# Shaping a two-helix minibinder for adenosylmethionine decarboxylase

The target is adenosylmethionine decarboxylase from Candidatus Poseidoniales, or possibly one domain of it.

Target sequence: MANAHGVHILADYTGFFPKLDNTGEWILSLMEQVIDESTANRVHSHIEEFDGTSSPPGFAAVVLLDESHLTAHCYSEKGWLSIDCFTCGSTNPGAIIDAMHSAIQDASPGIKLEKRKTEARFTNG

Starting binder sequence: MSDERKEQLIEDLKEDFAESYRSQLELFGEESENGGEDDTEDIEAMYQNDLRVADKIYEKLMQ

Structure prediction before any mutation:
């Protein structure tokens, strides 16, 4: 019998073209705010900007929680945005994704949710 | 935070980067209905960037 380690929720969007001066910074700040308003404890924040030299331009933002994470990927020229949340313990990843969705939709009204998927993560143990 | 917990955080992150990569391939790869071009190479390049980001975060956590 497999024991669940945690729950992963992903949400993939198209049409993400917010009218912001620094979209990556905005996304990371939003992620930190959503996490800080949740029951989770933030451990680390990181954002990496990609200039298009060896990969598509965009960014990857990561907020680590105690035994959990929230991430965002953006392909800036294509308007793709991917949000991922993995939690174990009592933190509700659905609530985190819902809060992210509401703010993202307000900032980029033309955005379209293409896929949302929930998966349990199991360990051998 | 113990080193074991830091390592687990990074392993979980990498697992989800891989899942996101697979999801993006399903949406935008060879069979994407939205584009004329196959975006598989761009998606793979971004996944490699994600792996480098995870390693960079790990190094900072282990300092």
């Amino acid at each position: 019998m497999a024991n669940a380690h945690g729950v992963h929720i992903l949400a993939d969007y198209t049409g993400f073209f917010p009218k912001l001066d620094n979209t990556g910074e905005w996304i990371l700040s939003l992620m930190e705010q959503v996490i800080d308003e949740s029951t989770a404890n933030r451990v680390h924040s990181h954002i990496e900007e990609f200039d298009g030299t060896s990969s598509p331009p965009g960014f990857a933002a990561v907020v680590l929680l105690d035994e959990s994470h929230l991430t965002a990927h953006c392909y800036s020229e294509k308007g793709w945005l991917s949000i991922d949340c993995f939690t174990c313990g009592s933190t509700n990843p659905g609530a985190i994704i819902d809060a992210m969705h509401s703010a993202i939709q307000d900032a980029s009204p033309g955005i379209k949710l293409e896929k949302r998927k929930t998966e349990a993560r199991f360990t051998n143990g | 935070m113990s080193d074991e917990r830091k390592e687990q955080l990074i392993e979980d992150l990498k697992e989800d980067f891989a899942e996101s990569y697979r999801s993006q391939l399903e949406l935008f790869g060879e069979e994407s209905e939205n584009g004329g071009e196959d975006d598989t190479e761009d998606i793979e390049a971004m996944y490699q960037n994600d792996l480098r980001v995870a390693d960079k975060i790990y190094e900072k956590l282990m300092q």

The site is mostly a sheet of strands. The binder's first helix runs past target H8, L10, H69, F86 and R121, and its second past target H44, E48, F50 and Y75. All structures and binding changes here are model predictions, not laboratory observations.

Every swap names a binder residue, and each variant is compared with the working design, the best one so far.

## The first helix and the sheet beneath it

Q: Binder E19 rests against target H8 and forms a salt bridge with K117, but lies near the like-charged E119. Binder A45 touches target S55. What does E19I/A45R do?

A: The variant ranks about the same and is not kept. I19 still touches target H8, and R45 still touches S55. Losing an attraction and a repulsion together may even out.

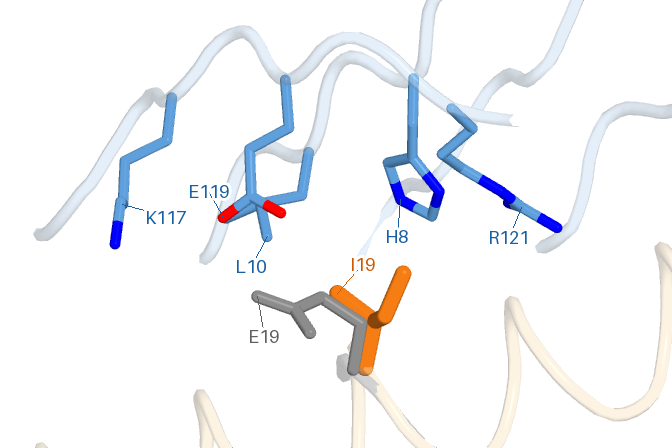
E19I beside target H8, K117 and E119, with the old side chain gray, the new one orange and target residues blue. In every panel, a dashed line is a polar contact in that particular model; the text counts only contacts that most of the models share.

Q: What about E19D/V53T, which shortens that acid and adds a hydroxyl where binder V53 meets target E48?

A: The model sees no real difference, so the starting design stays. D19 trades target K117 for R121 and hydrogen-bonds to H8, while T53 stays against E48. One salt bridge seems to substitute for another.

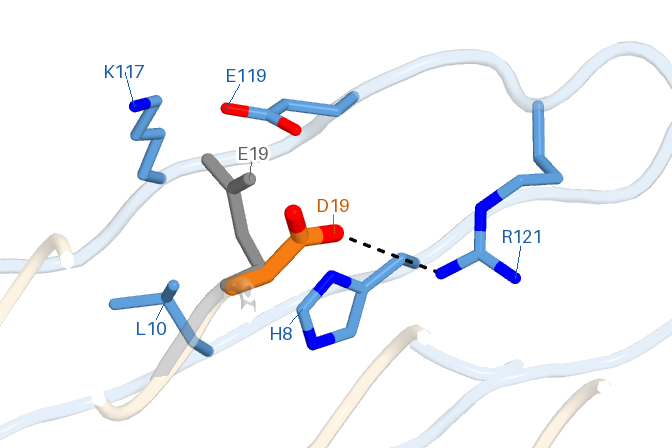
E19D with target H8, K117, E119 and R121.

Q: Binder D12 contacts target H5 and F86, and binder L13 lies against V62 and H69. Binder D39 pairs with target K78, and binder D50 hydrogen-bonds to H73. How does D12Q/L13N/D39W/D50V fare?

A: It ranks far lower and is dropped. Q12 loses the bond to target H5, N13 shifts to L64, W39 finds no lasting partner and V50 only grazes H73. Lost hydrophobic packing and the lost salt bridge are both plausible causes.

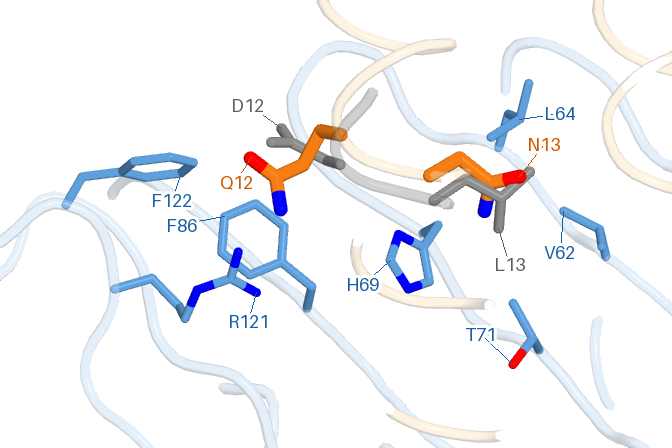
L13N and D12Q near target V62, L64, H69 and F86.

Q: Binder D16 touches target H8, hydrogen-bonds to H69 and forms a salt bridge with R121. Binder S20 skims target H73, S82 and D84. What follows from D16S/S20A?

A: This variant is more likely to bind, by the model, and becomes the working design. S16 hydrogen-bonds to target H69 and R121, A20 stays in faint contact, and the backbone of binder D12 gains a bond to R121. A small, neutral hydroxyl may fit better than an acid, though the two swaps cannot be separated.

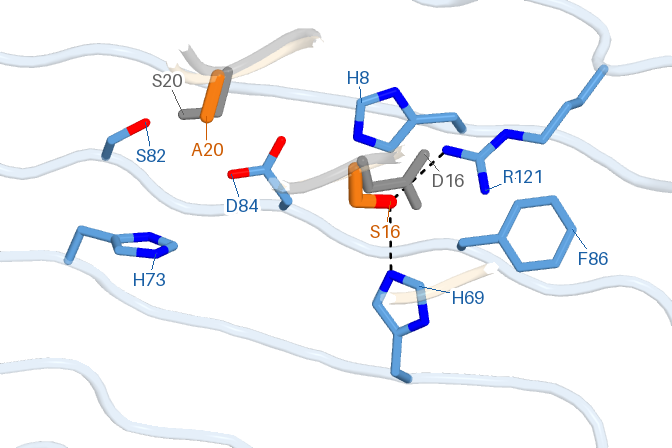
D16S and S20A among target H69, S82, D84 and R121.

Q: Binder L13 covers target V62 and H69, and binder D42 meets P56 and pairs with K78. Binder A45 touches target S55, and binder L61 brushes H44. What happens with L13H/D42E/A45S/L61M?

A: The combination is computed to be strongly unfavorable and is discarded. H13 keeps only target V62, E42 leaves K78 for Y75, S45 moves to P56 and M61 scarcely reaches L64. Again, poorer packing at position 13 coincides with a lost bridge to target K78, and either could matter.

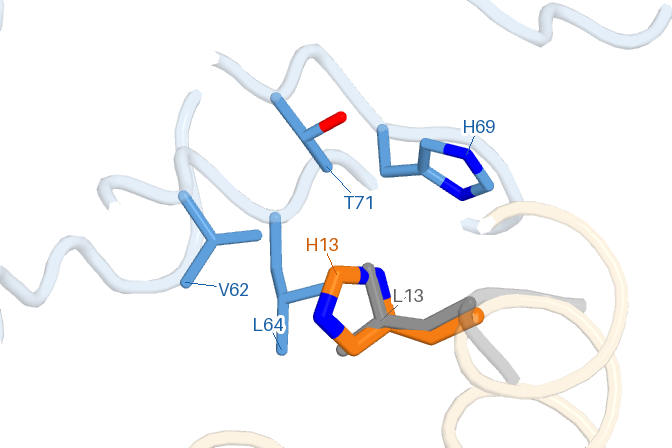
L13H beside target V62 and H69.

Q: Binder S16 hydrogen-bonds to target H69 and R121. What does S16R do on its own?

A: It ranks lower, so serine stays. R16 reaches target H8, L10 and F86 and forms a salt bridge with D84, but brings positive charge close to R121. Binder D12 also loses its bonds to target H5 and R121. Repulsion and crowding probably outweigh the added contacts.

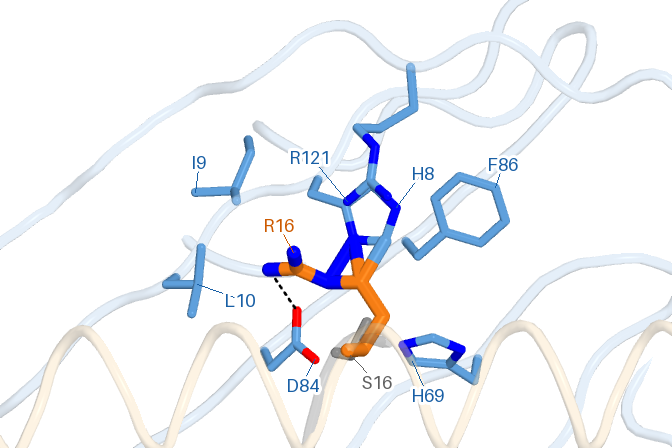
S16R among target H8, D84, F86 and R121.

## Around target H73 and Y75, and along both helices

Q: In the working design, binder Q24 makes only glancing contact with target D12, Y75, W80 and S82. What is the effect of Q24E?

A: The swap is computed to be favorable and is carried forward. E24 hydrogen-bonds to target H73, Y75 and S82. A carboxylate accepts hydrogen bonds well, which apparently compensates for the nearby negative charge of target D12.

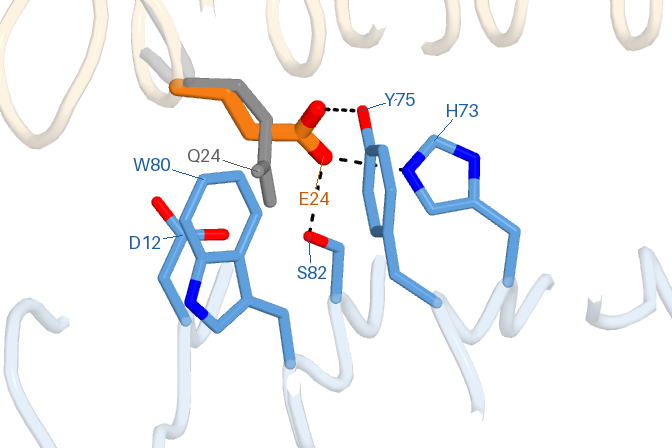
Q24E with target D12, H73, Y75 and S82.

Q: Binder D12 contacts target H5 and F86, while binder S23 hydrogen-bonds to target D12 and K115. Binder D50 bonds to target H73, and binder K60 leans on H44. Where does D12I/S23Q/D50L/K60E land?

A: It ranks higher, and all four swaps join the working design. I12 lies against target F86, and Q23 stretches along target L10, D12 and K115, still bonding to that aspartate. L50 rests on target H73, and E60 hydrogen-bonds to H44 and H46. Nonpolar packing against rings and an acid facing histidines are both plausible gains, but no single swap can take the credit.

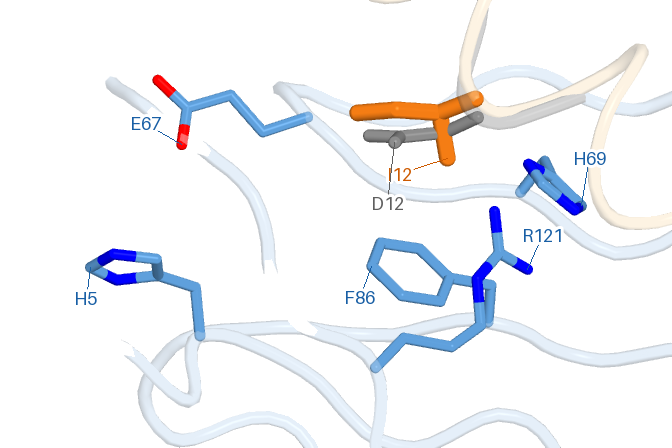
D12I near target H5, F86 and R121.

Q: Binder E19 now touches target H8 and L10 and still sits by K117 and E119. Binder Y58 has no stable partner on the target. What does E19I/Y58L change?

A: The ranking hardly moves, and neither swap is kept. I19 lies against target H8, L10 and R121, while L58 makes no lasting contact. The salt bridge from position 19 again looks dispensable.

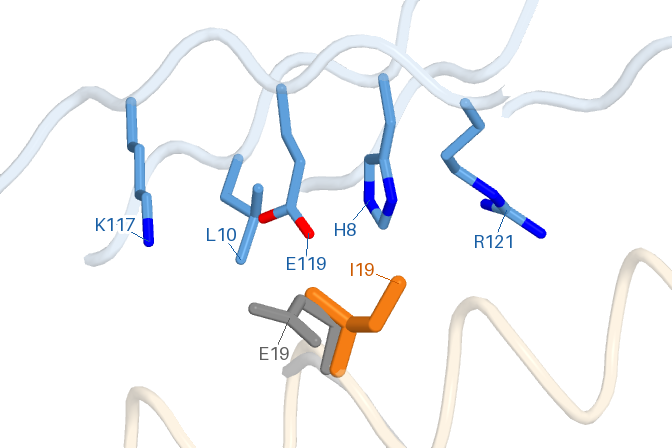
E19I with target H8, L10, K117 and R121.

Q: Binder I12 meets target F86, binder A20 skims S82 and D84, and binder E24 bonds to H73, Y75 and S82. Binder N49 contacts target F50 and S55. How does I12D/A20S/E24N/N49H compare?

A: It is about as likely to bind, by the model, and the working design stands. Binder D12 regains target H5, S20 remains in light contact, and H49 keeps target F50 and S55. N24 bonds to target D12, Y75 and S82, suggesting that a neutral amide can also serve here. Isoleucine at 12 and alanine at 20 appear not to be essential.

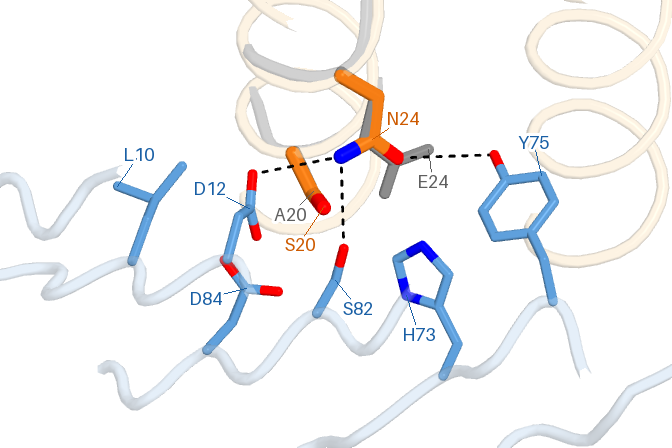
E24N and A20S near target D12, H73, Y75 and S82.

## The second helix and its partners across the sheet

Q: Binder D42 touches target P56 and pairs with K78, while binder E60 hydrogen-bonds to H44 and H46. What comes of D42I/E60I?

A: The variant ranks far lower and is set aside. The model cannot place it on the target with confidence, so its contacts are unknown. Isoleucine can make neither acid's polar bonds, which may loosen both ends of this helix.

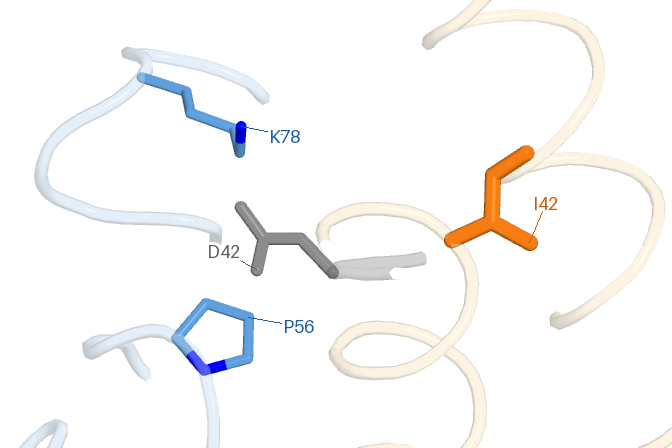
D42I near target P56 and K78, with the variant laid onto the earlier design's pose.

Q: Binder L13 meets target V62 and H69, and binder I57 meets H46 and V62. Binder E24 bonds around target Y75, and binder E60 to H44 and H46. What does L13A/E24M/I57V/E60D do?

A: Binding is less likely, by the model, so the swaps are dropped. A13 hardly reaches target H69, and V57 exchanges V62 for L64. M24 touches target D12, Y75 and W80, and D60 touches H44, both without hydrogen bonds. Uncovering target V62 and losing polar bonds could each contribute.

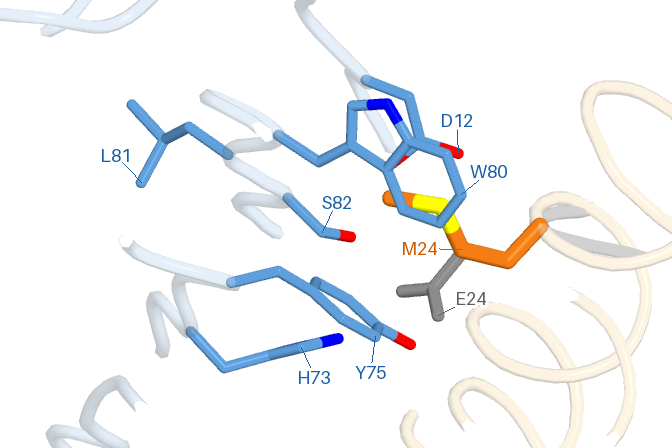
E24M among target D12, H73, Y75 and W80.

Q: Binder L13 and S16 share target H69, binder Q23 runs along target L10, D12 and K115, and binder I43 nestles against Y75 and W80. What about L13H/S16V/Q23N/I43T?

A: These swaps are computed to be very unfavorable together, and none is kept. H13 loses target H69, V16 touches it without hydrogen bonding, N23 retains only a bond to K115, and T43 loses steady contact. The damage may be spread across both helices.

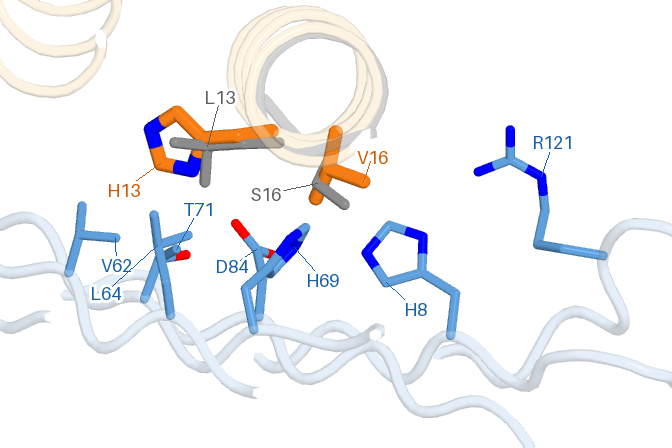
S16V and L13H near target H8, V62, H69 and D84.

## The rim of the interface

Q: Binder M1, in the loop before the first helix, touches target V43. How does M1F fare?

A: It ranks lower, and methionine stays. F1 still touches target V43. Farther away, binder E24 loses its bond to target S82 and binder I43 loses Y75, but the local contacts do not explain the drop.

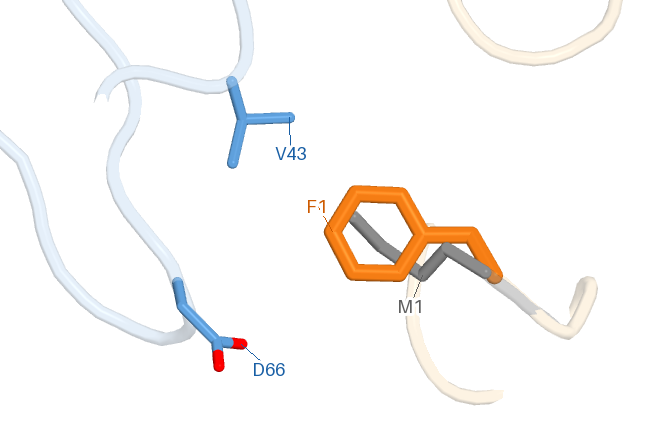
M1F beside target V43 and D66.

Q: Binder N49 lies against target F50 and hydrogen-bonds to S55. What happens with N49A?

A: The ranking is essentially unchanged, and the swap is not adopted. A49 keeps target F50 but loses S55, so that loop hydrogen bond probably contributes little.

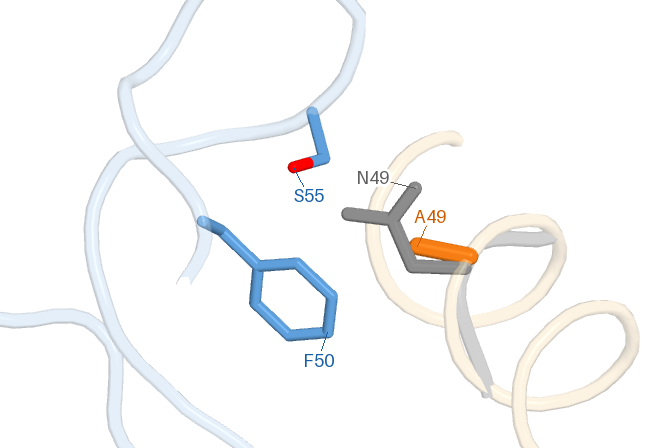
N49A with target F50 and S55.

Q: Binder R22 has no lasting contact with the target. What does R22K do?

A: It is computed to be roughly neutral, and arginine remains. K22 also lacks a partner and preserves the charge. Binder E19 loses its bridge to target K117 at no evident cost.

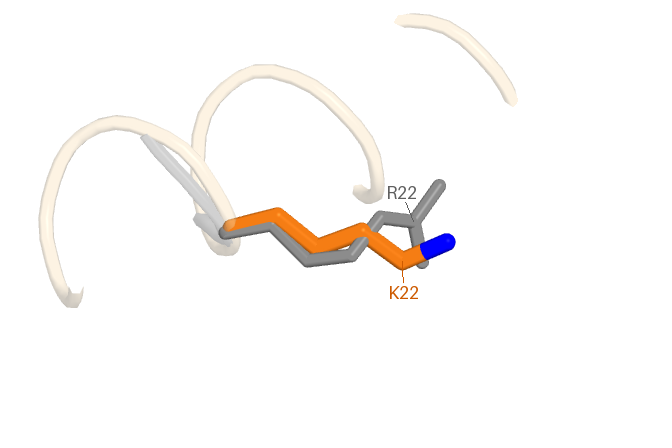
R22K, with no target residue close enough to be drawn.

## From target H69 and R121 outward

Q: Binder S16 bonds to target H69 and R121, and binder Q23 to target D12. Binder I43 meets target Y75 and W80, and binder E60 bonds to H44 and H46. Where does S16L/Q23Y/I43W/E60T rank?

A: Far lower, so it is discarded. L16 touches target H8, H69 and F86 without hydrogen bonding, and Y23 turns toward K117 and E119. W43 keeps both aromatic partners, while T60 just grazes target H44. The added bulk seemingly fails to repay the lost polar bonds.

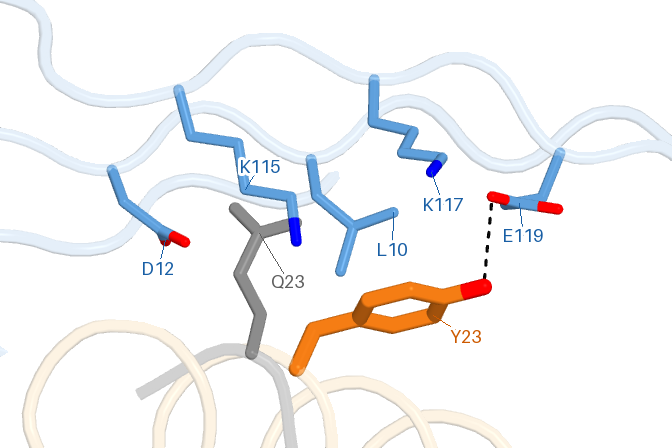
Q23Y among target L10, D12, K115, K117 and E119.

Q: Binder I12 rests on target F86, and its backbone bonds to R121. What is the effect of I12M?

A: The two rank about level, and isoleucine stays. M12 keeps both interactions and also reaches target E67. This position appears tolerant, perhaps because its backbone bond can be made with several different side chains.

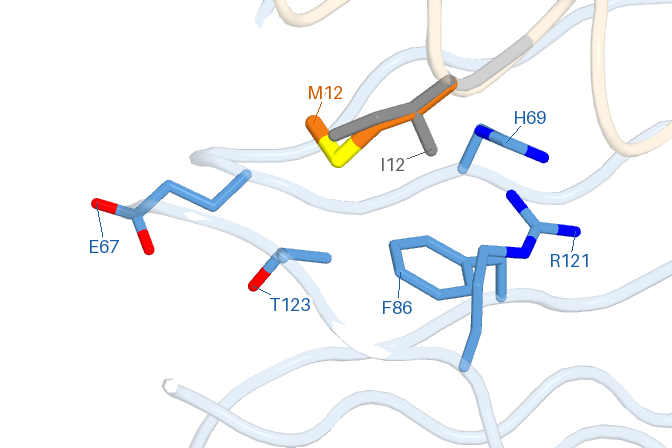
I12M near target E67, F86 and R121.

Q: Binder S16 bonds to target H69 and R121, and binder L27 touches target D12 and K115. Binder D42 pairs with target K78, and binder L50 lies on H73. What follows from S16G/L27V/D42G/L50N?

A: The variant is less likely to bind, by the model, and is not kept. V27 holds its contacts and adds target E114, but G16, G42 and N50 only brush the surface. Besides removing polar bonds, the glycines may destabilize the helices.

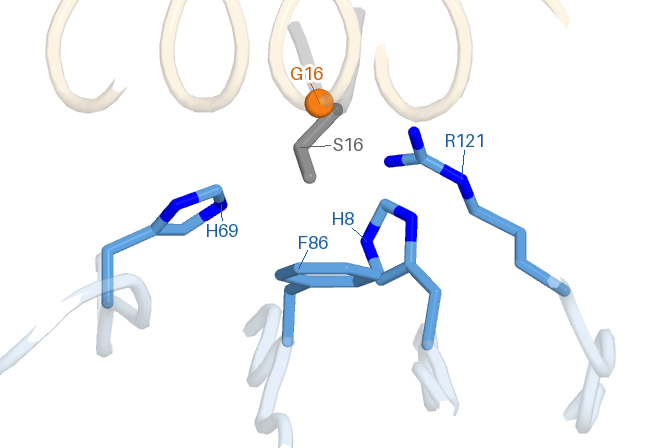
S16G beside target H8, H69 and R121.

## The whole interface

The best design carries D12I/D16S/S20A/S23Q/Q24E/D50L/K60E. It ranks far higher than the start, and its interface is predicted with confidence.

Final binder sequence: MSDERKEQLIEILKESFAEAYRQELELFGEESENGGEDDTEDIEAMYQNLLRVADKIYEELMQ

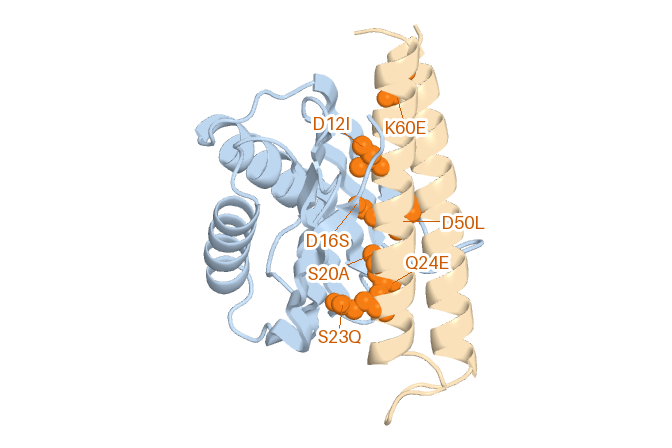
The final complex, with the target pale blue, the binder pale orange and side chains that differ from the start as orange spheres.

On the first helix, the predictions favor a small hydrogen-bonding residue at binder position 16, between target H69 and R121. Arginine there is unfavorable even alone. At 24 they favor glutamate, bonding to target H73, Y75 and S82, with asparagine a possible substitute. Leucine at 13 covers target V62 and H69, and every variant replacing it ranks lower, though always with other swaps present.

On the second helix, the favored design has aspartates at 39 and 42 for target K78, and glutamate at 60 for target H44 and H46. Between them, binder I43, L50 and I57 supply nonpolar packing against target Y75, W80, H73 and V62. This evidence comes from grouped swaps, so it is less certain residue by residue.

Binder positions 12, 19, 22 and 49 tolerate some change. Overall, the predictions favor keeping the nonpolar packing and well-placed polar bonds together, while avoiding bulk or positive charge at 16, phenylalanine at 1, and loss of the acids along the second helix.